Engineer: The target is a UPF0033 domain-containing protein from Cyanophyceae: MEARQPDQVLDLCGTPCPLNFIRCRLALETLASGQCLQVDLDPGEPEEMVVPGLRRDGHAVTVERLGPDRVRLLVICSGE

The starting binder is an antibody Fv, numbered sequentially along each chain: VH: QVQLVESGGGSVQPGRSLRLSCEASGFTSGFTLEHWVRQPPGKGLEWVSSIESVEGSAAYADSVKGRFTISRDNARNSLYLQMNSLRLEDTAFYYCAKFVFYFGDSPELRDYWGQGTLVTVSS VL: QSVLTQPPSASGTPGQRVTISCSGSSSNGGGLSAYWYQQLPGTAPKLLIYRNNNRPSGVPDRFSGSRSGTSASLAISGLRSEDEADYYCAALELGDAIYLVFGTGTKVTVL

This is the structural model for those sequences.
Amino acid sequence: MEARQPDQVLDLCGTPCPLNFIRCRLALETLASGQCLQVDLDPGEPEEMVVPGLRRDGHAVTVERLGPDRVRLLVICSGE
Amino acid sequence: QVQLVESGGGSVQPGRSLRLSCEASGFTSGFTLEHWVRQPPGKGLEWVSSIESVEGSAAYADSVKGRFTISRDNARNSLYLQMNSLRLEDTAFYYCAKFVFYFGDSPELRDYWGQGTLVTVSS
Amino acid sequence: QSVLTQPPSASGTPGQRVTISCSGSSSNGGGLSAYWYQQLPGTAPKLLIYRNNNRPSGVPDRFSGSRSGTSASLAISGLRSEDEADYYCAALELGDAIYLVFGTGTKVTVL
Repeated sequence: MEARQPDQVLDLCGTPCPLNFIRCRLALETLASGQCLQVDLDPGEPEEMVVPGLRRDGHAVTVERLGPDRVRLLVICSGE
Repeated sequence: QVQLVESGGGSVQPGRSLRLSCEASGFTSGFTLEHWVRQPPGKGLEWVSSIESVEGSAAYADSVKGRFTISRDNARNSLYLQMNSLRLEDTAFYYCAKFVFYFGDSPELRDYWGQGTLVTVSS
Repeated sequence: QSVLTQPPSASGTPGQRVTISCSGSSSNGGGLSAYWYQQLPGTAPKLLIYRNNNRPSGVPDRFSGSRSGTSASLAISGLRSEDEADYYCAALELGDAIYLVFGTGTKVTVL
């Protein structure tokens, strides 16, 4: 039972596609392999675009629902 | 191929206004981030302002906040910089630049720069 | 506003290798994802390297880049007289909007 502190945090609730995805990519470019980015998103299109996109980029993505209007991603940087 | 052409530079007295324009030829797809970057004669490059293609959100260097306004006209494929209350330290070459981000399998940045336009502020 | 620090100058003779450092961190606390620009006198900057170590099509392979944490480096192998120029590192920062930060610039002289 360990809580991991993320290495960076982005609150992208209210941020539209594709800007939300671009901001995630730019943040991950500054992280090393194995480091963690926490991202909050609106559910719906933002989640549906960003999660597959980050996985396609090779990152590991875990999704947690925090409520009806907020989804939290924990993204483990692939380092690429 | 995209070309950027700046216009609107010139010599003005402090306190006056100028409007710079940057007209793009050719089409780009994807997310774009457009910039004004200035370079005082004999000095380094300095970011002035950026505008994002999706919401038109803009950012400004502290030295120009409240005096300069960046804007886009998508129909004319043009970027503008309205420069009010000009100061001696605003003297520089002003470049427009366009960064294009791809969403495909190979995330690549393409950037485009104009040739610059000179703004001289002197009494 | 974040600042990327470069040495003000570097020099070499034709055929030598010159390296230019760039140091700074993103405002979000991460490492550096650097872009490198060459600026010949009287011209607009030209992109040499993006995301620390990627070279755009048309840029000679004697230009290379690397990163270690908050430090990036540009290397010019086989130095030529036409490489005499100003060189800038840059990064994209995540503020309320995305914005661009430039390094202080390095003048490369070919002796």

How does it sit?

Analyst: Every structure and binding effect here is computed by a prediction model, not measured. Heavy-chain F31, V54, E55, F101 and F103 cover a hydrophobic patch formed by target P16, P18, L19, F21 and I22. Light-chain L92, L94 and I98 gather around target L26 on the same helix, while light-chain R51 pairs with target E29.

Engineer: The first trial is heavy-chain V54Y with light-chain G95H. What happens?

Analyst: V54 rests against target P16 and P18, and the G95 backbone hydrogen-bonds to target R23. The variant ranks lower, so the start remains the parent sequence. No reliable pose emerges, though either larger side chain could crowd its site.

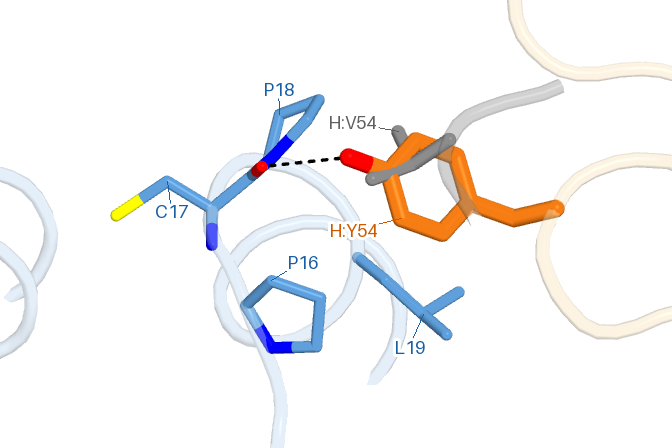
Heavy-chain V54Y near target P16, P18 and L19, with the old side chain gray, the new one orange and target residues blue. In every panel, a dashed line is a polar contact in that particular model; the text follows the consensus of the predictions, so the two can differ.

Engineer: What about light-chain N52S?

Analyst: N52, in CDR-L2, has no consistent contact with the target. The mutation is predicted to improve binding and joins the parent sequence. Serine makes no consistent contact either, and light-chain S33 loses its hydrogen bond to target E29, so the contacts leave the gain unexplained.

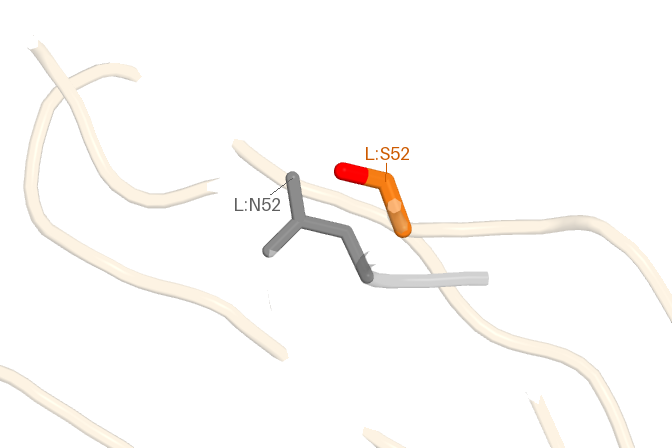
Light-chain N52S, with no target residue close enough to draw.

Engineer: And heavy-chain F103Y with light-chain N28I/R51T?

Analyst: F103 lies against target P18, F21 and I22, N28 grazes target Q8, and R51 forms a salt bridge with target E29. The combination ranks far lower, with no dependable pose. Threonine cannot keep that bridge, which may contribute.

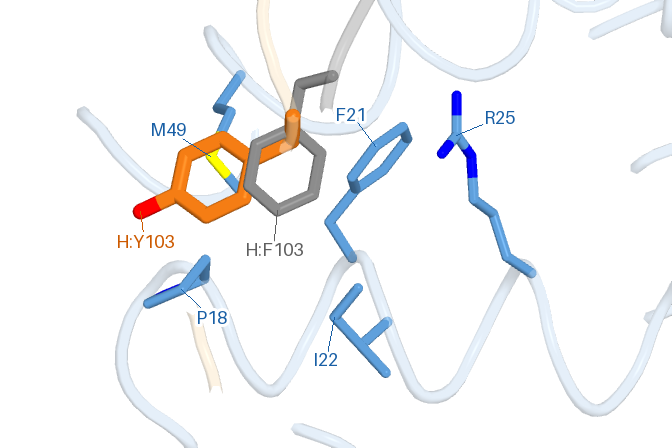
Heavy-chain F103Y beside target P18, F21 and I22.

Engineer: Next is heavy-chain F31L/F101A with light-chain A97P.

Analyst: Both phenylalanines touch target I22, F31 also meets target L19, and A97 skims target R23. This is predicted to impair binding severely. The pose is uncertain, but removing both rings plausibly leaves the hydrophobic patch poorly covered.

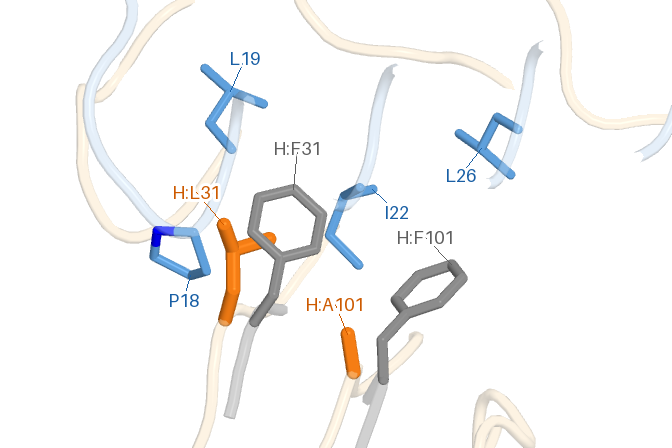
Heavy-chain F31L/F101A laid onto the earlier pose, near target L19, I22 and L26.

Engineer: How does heavy-chain P107R with light-chain N28G fare?

Analyst: P107 initially lies against target R25 but has no stable contact in the parent sequence, and N28 only brushes target Q8. The pair ranks higher, and both mutations carry forward. R107 packs against target R25 and forms a salt bridge with target E80, while G28 remains peripheral. The charge pair is the likelier cause, though neither mutation is tested alone.

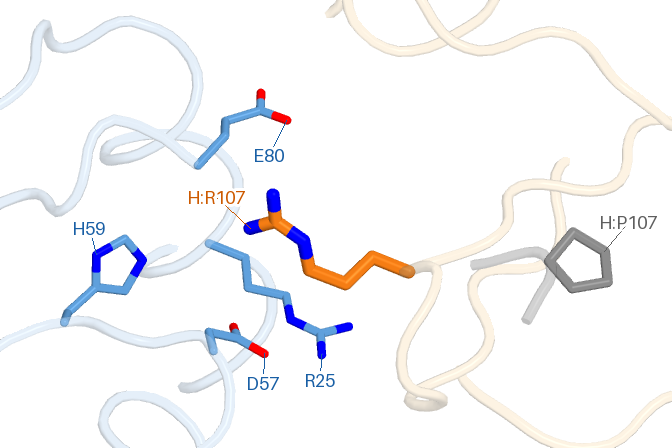
Heavy-chain P107R near target R25, D57 and E80, with the old binder laid onto the new pose.

Engineer: What about light-chain G30A/G95L/I98L?

Analyst: G30 grazes target T30, the G95 backbone bonds to target R23, and I98 contacts target L26. The set is computed to be strongly unfavorable, and its placement is unresolved. CDR-L3 may need glycine's flexibility or isoleucine's shape.

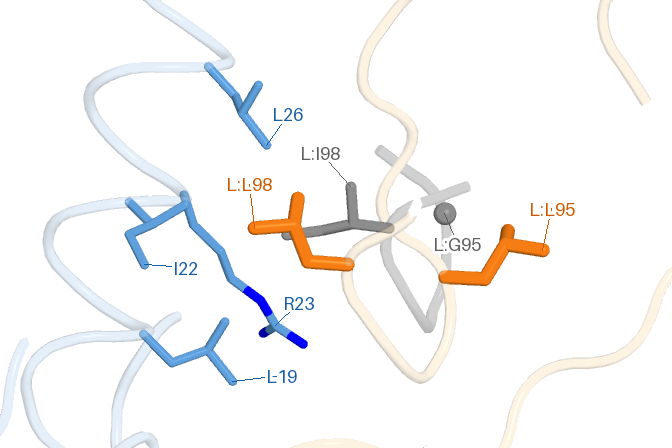
Light-chain G95L/I98L beside target I22, R23 and L26.

Engineer: And heavy-chain F103L/R107Y with light-chain G31D?

Analyst: F103 covers target P18, F21 and I22, R107 engages target R25 and E80, and G31 bonds backbone to backbone with target T30. The variant is predicted to bind worse. D31 keeps that bond, but L103 misses target F21 and Y107 lacks the salt bridge. Either loss could matter.

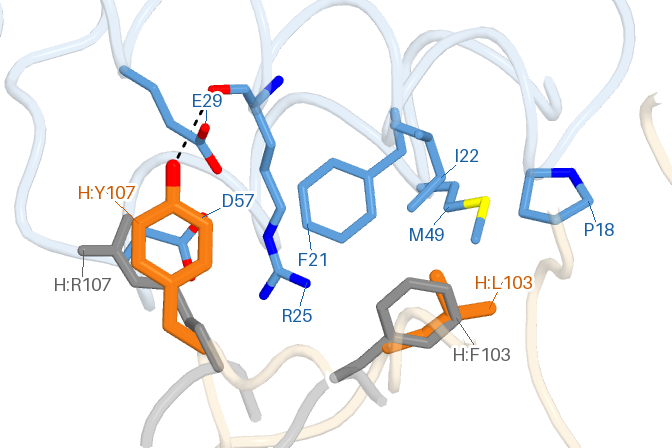
Heavy-chain F103L/R107Y near target P18, F21, I22 and R25.

Engineer: What does light-chain R51E/G95A/D96S do?

Analyst: R51 pairs with target E29, while G95 bonds to target R23 and D96 lightly touches it. The mutations are predicted to destabilize the complex greatly. The binder shifts, E51 pairs with target R25, and A95 and S96 make no lasting contact. Repulsion between E51 and target E29 may drive the move.

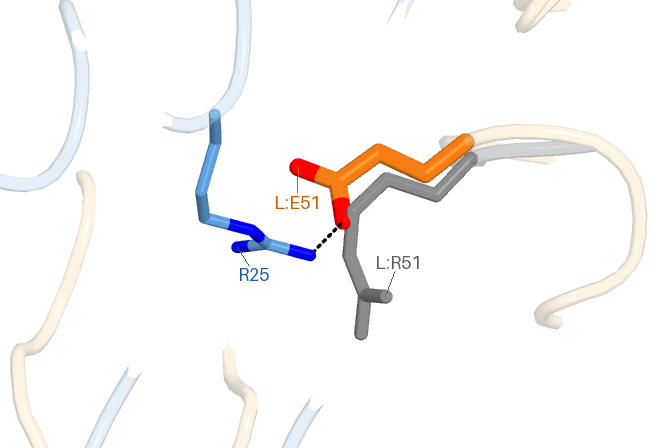
Light-chain R51E and target R25, with the old binder laid onto the new pose.

Engineer: How about light-chain G28S/R51K/L94I?

Analyst: G28 brushes target Q8, R51 bridges to target E29, and L94 nestles against target R23, L26 and A27. This ranks far lower. K51 still touches E29 but loses the bridge despite its charge, and I94 loses R23. Side-chain geometry seems to matter even between similar residues.

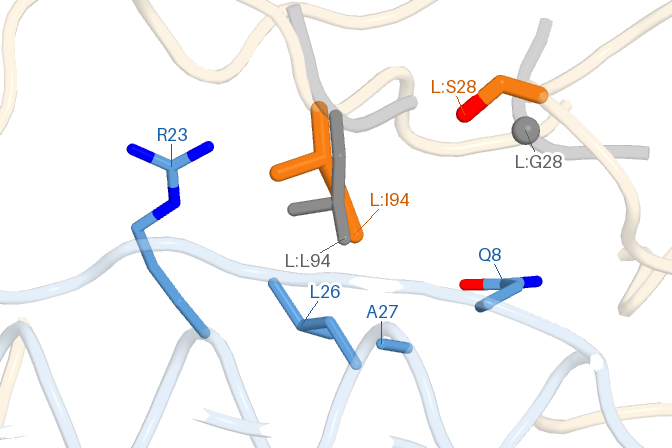
Light-chain G28S/L94I near target Q8, R23, L26 and A27.

Engineer: Next is heavy-chain R107H with light-chain S33N.

Analyst: R107 contacts target R25 and E80, and S33 sits against target E29. The pair is predicted to bind much worse. H107 hydrogen-bonds to target R25 and D57, and N33 to E29, but these bonds may not compensate for the missing E80 salt bridge.

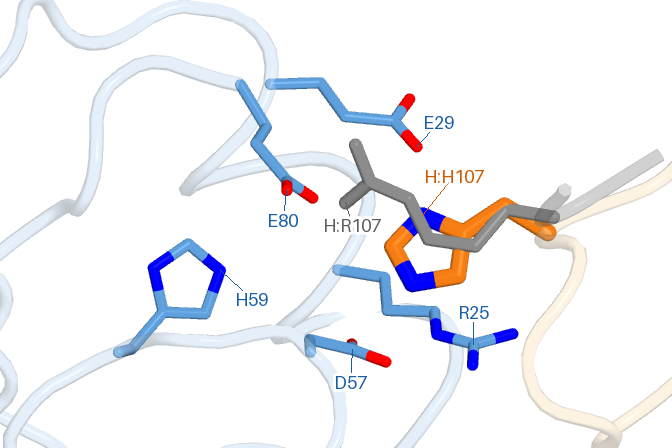
Heavy-chain R107H among target R25, D57 and E80.

Engineer: And light-chain L94I alone?

Analyst: The leucine spans target R23, L26 and A27. This mutation by itself is computed to be strongly unfavorable. Isoleucine retains only L26, and heavy-chain E52 loses contact with target L19. Hydrophobicity hardly changes, so branching nearer the backbone probably fits this helix surface poorly.

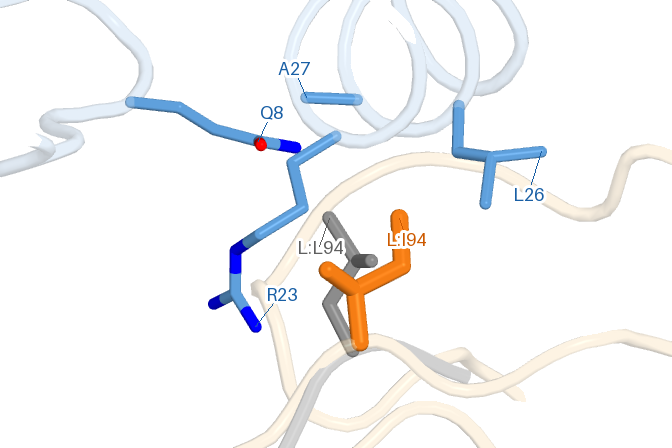
Light-chain L94I beside target R23, L26 and A27.

Engineer: What about heavy-chain F31Y/R107I with light-chain D96E?

Analyst: F31 covers target L19 and I22, R107 meets target R25 and E80, and D96 skims target R23. The variant ranks much lower. Y31 keeps its contacts, E96 has no regular partner, and I107 touches R25 without bridging to E80. The lost charge is again a suspect.

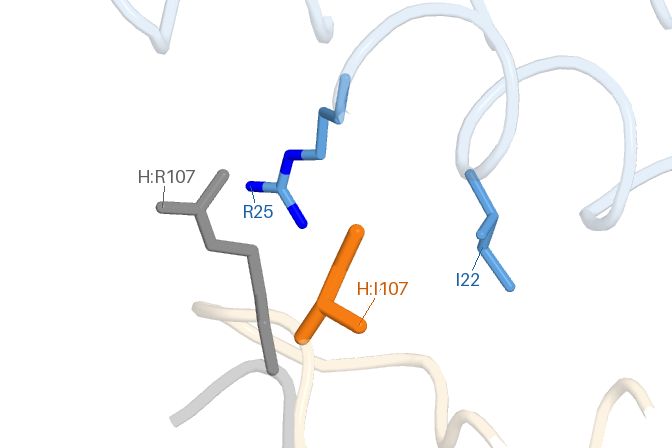
Heavy-chain R107I near target I22 and R25, with the old binder laid onto the new pose.

Engineer: And heavy-chain R107N with light-chain I98Y?

Analyst: These replace the partners of target E80 and L26, respectively. Together they are predicted to impair binding sharply. With no trustworthy pose, lost charge and added bulk are only possible explanations.

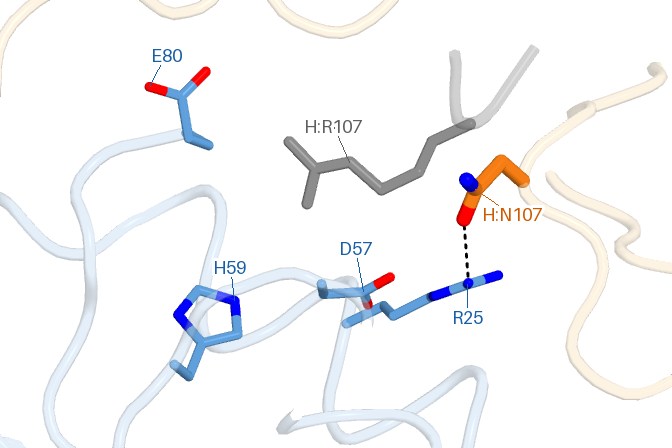
Heavy-chain R107N near target R25, D57 and E80.

Engineer: How does heavy-chain F101L with light-chain I98V compare?

Analyst: F101 leans on target I22, and I98 on target L26. It ranks far lower. Both contacts survive, and L101 also reaches L26, but heavy-chain V54 leaves target P16 and P18. Smaller central side chains may disturb packing at the edge, despite new polar contacts elsewhere.

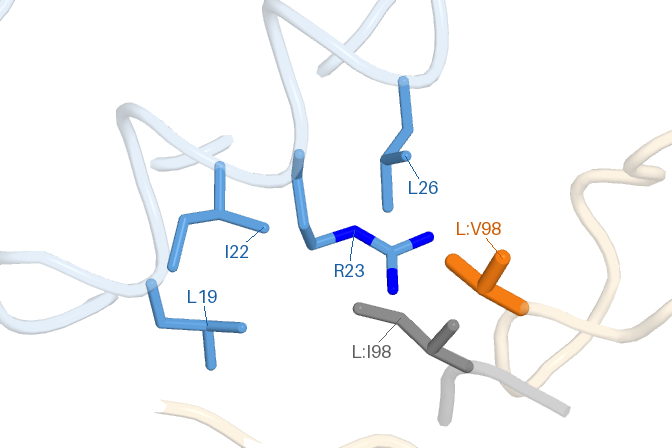
Light-chain I98V beside target I22, R23 and L26.

Engineer: What about light-chain G28A/S33H/R51Y?

Analyst: G28 grazes target Q8, while S33 and R51 engage target E29. The set is predicted to destabilize the complex substantially. In a shifted pose, H33 still touches E29, but Y51 turns to target R25. The lost salt bridge may help position the parent sequence.

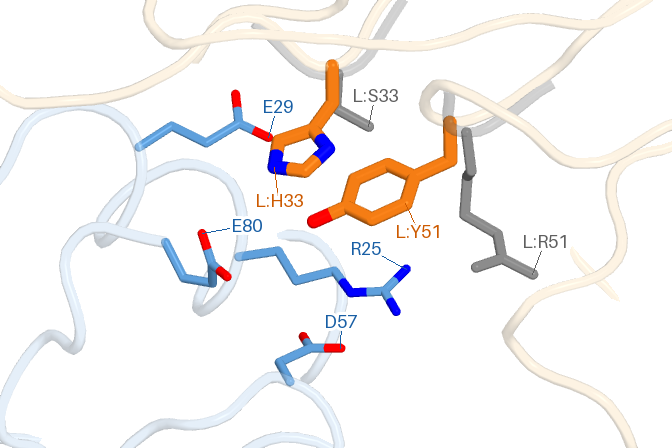
Light-chain S33H/R51Y near target R25 and E29, with the old binder laid onto the new pose.

Engineer: Next is heavy-chain F103Y with light-chain I98V.

Analyst: F103 meets target P18, F21 and I22, and I98 meets target L26. This is predicted to bind much worse. Y103 loses I22, V98 keeps L26, and CDR-H3 gains contacts with target R25, L26 and R56. Both trials containing I98V fare badly, which casts suspicion on valine without isolating it.

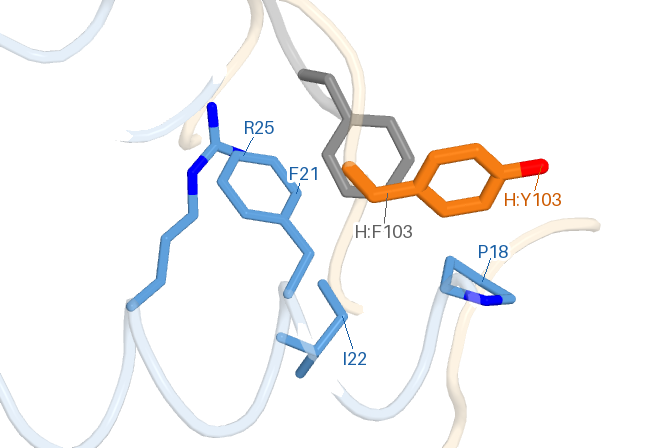
Heavy-chain F103Y near target P18, F21, I22 and R25.

Engineer: And light-chain S33K/I98W?

Analyst: S33 touches target E29, and I98 touches target L26. The pair is computed to be highly unfavorable. K33 extends to target E80 and W98 to target A27 and T30, but the binder moves and heavy-chain V54 leaves target P16 and P18. Tryptophan's bulk may force that rearrangement.

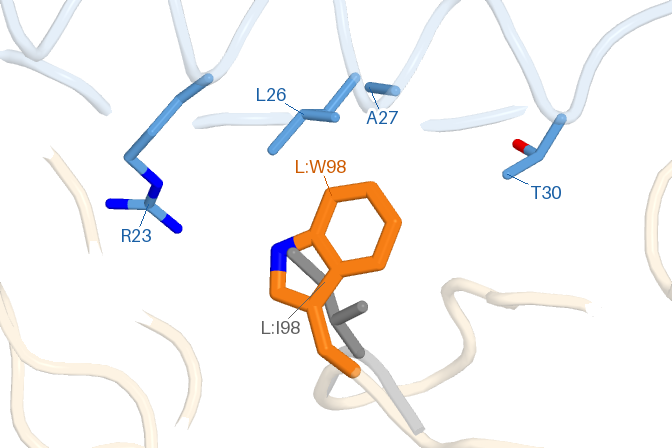
Light-chain I98W near target L26, A27 and T30, with the old binder laid onto the new pose.

Engineer: What about heavy-chain F103Y with light-chain G30V/N54S?

Analyst: F103 covers target P18, F21 and I22, G30 brushes target T30, and N54 has no regular partner. The combination is predicted to improve binding and becomes the parent sequence. V30 packs against target L31, Y103 loses I22, and S54 remains without a partner.

Heavy-chain F101 trades target I22 for L26, the heavy-chain G104 backbone bonds to target R25, and heavy-chain D105 pairs with target R56. Those gains also appear in the unfavorable trial pairing F103Y with light-chain I98V, so V30's hydrophobic contact is a plausible, unproven contributor. Meanwhile, light-chain R51 loses its salt bridge and heavy-chain R107 stops packing against target R25.

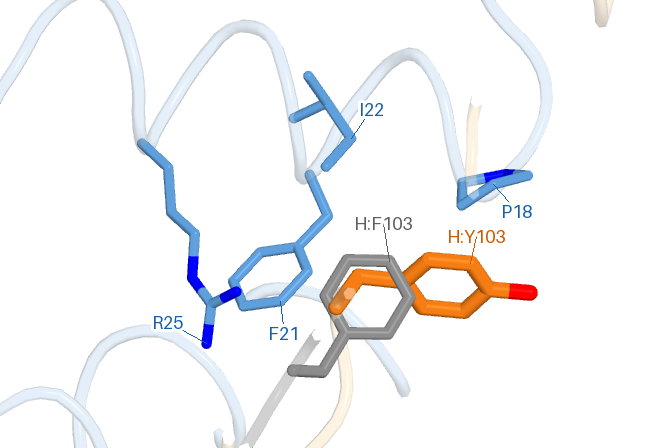
Heavy-chain F103Y alongside target P18, F21, I22 and R25.

Engineer: Which design ranks best overall?

Analyst: That one, carrying heavy-chain F103Y/P107R and light-chain N28G/G30V/N52S/N54S. It ranks far above the start, with a confidently predicted interface: VH: QVQLVESGGGSVQPGRSLRLSCEASGFTSGFTLEHWVRQPPGKGLEWVSSIESVEGSAAYADSVKGRFTISRDNARNSLYLQMNSLRLEDTAFYYCAKFVFYYGDSRELRDYWGQGTLVTVSS VL: QSVLTQPPSASGTPGQRVTISCSGSSSGGVGLSAYWYQQLPGTAPKLLIYRSNSRPSGVPDRFSGSRSGTSASLAISGLRSEDEADYYCAALELGDAIYLVFGTGTKVTVL

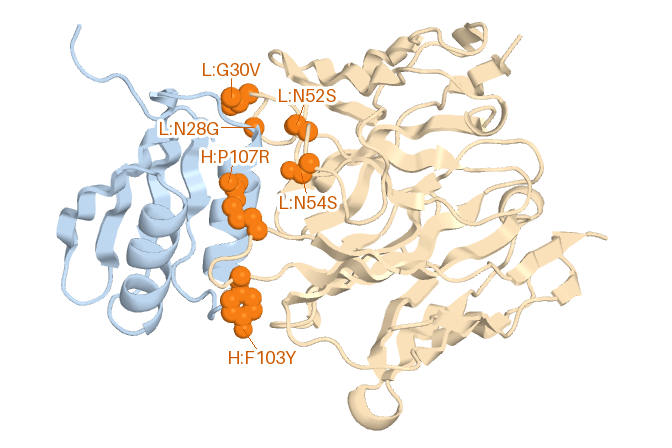
The final complex, with the target pale blue, the binder pale orange and side chains that differ from the start as orange spheres.

Engineer: What does this target want from a binder?

Analyst: The predictions favor closely fitted hydrophobic cover from target P16 to L31: aromatics at heavy-chain 31, 101 and 103, valine at heavy-chain 54 and possibly light-chain 30, and light-chain L92, L94 and I98. The evidence for L94 is the most direct, since even isoleucine ranks far lower. Around this core, they favor backbone hydrogen bonds from light-chain G95 and G31 to target R23 and T30, and from CDR-H3 to target R25.

Arginine is favored at heavy-chain 107 and light-chain 51, although their salt bridges are absent from the final design and R107 sits near the like charge of target R25, so charge pairing cannot be the whole explanation. Judging from combined mutations, the changes to avoid are replacing those arginines, shrinking the aromatics, adding a side chain at light-chain 95 and reshaping light-chain I98.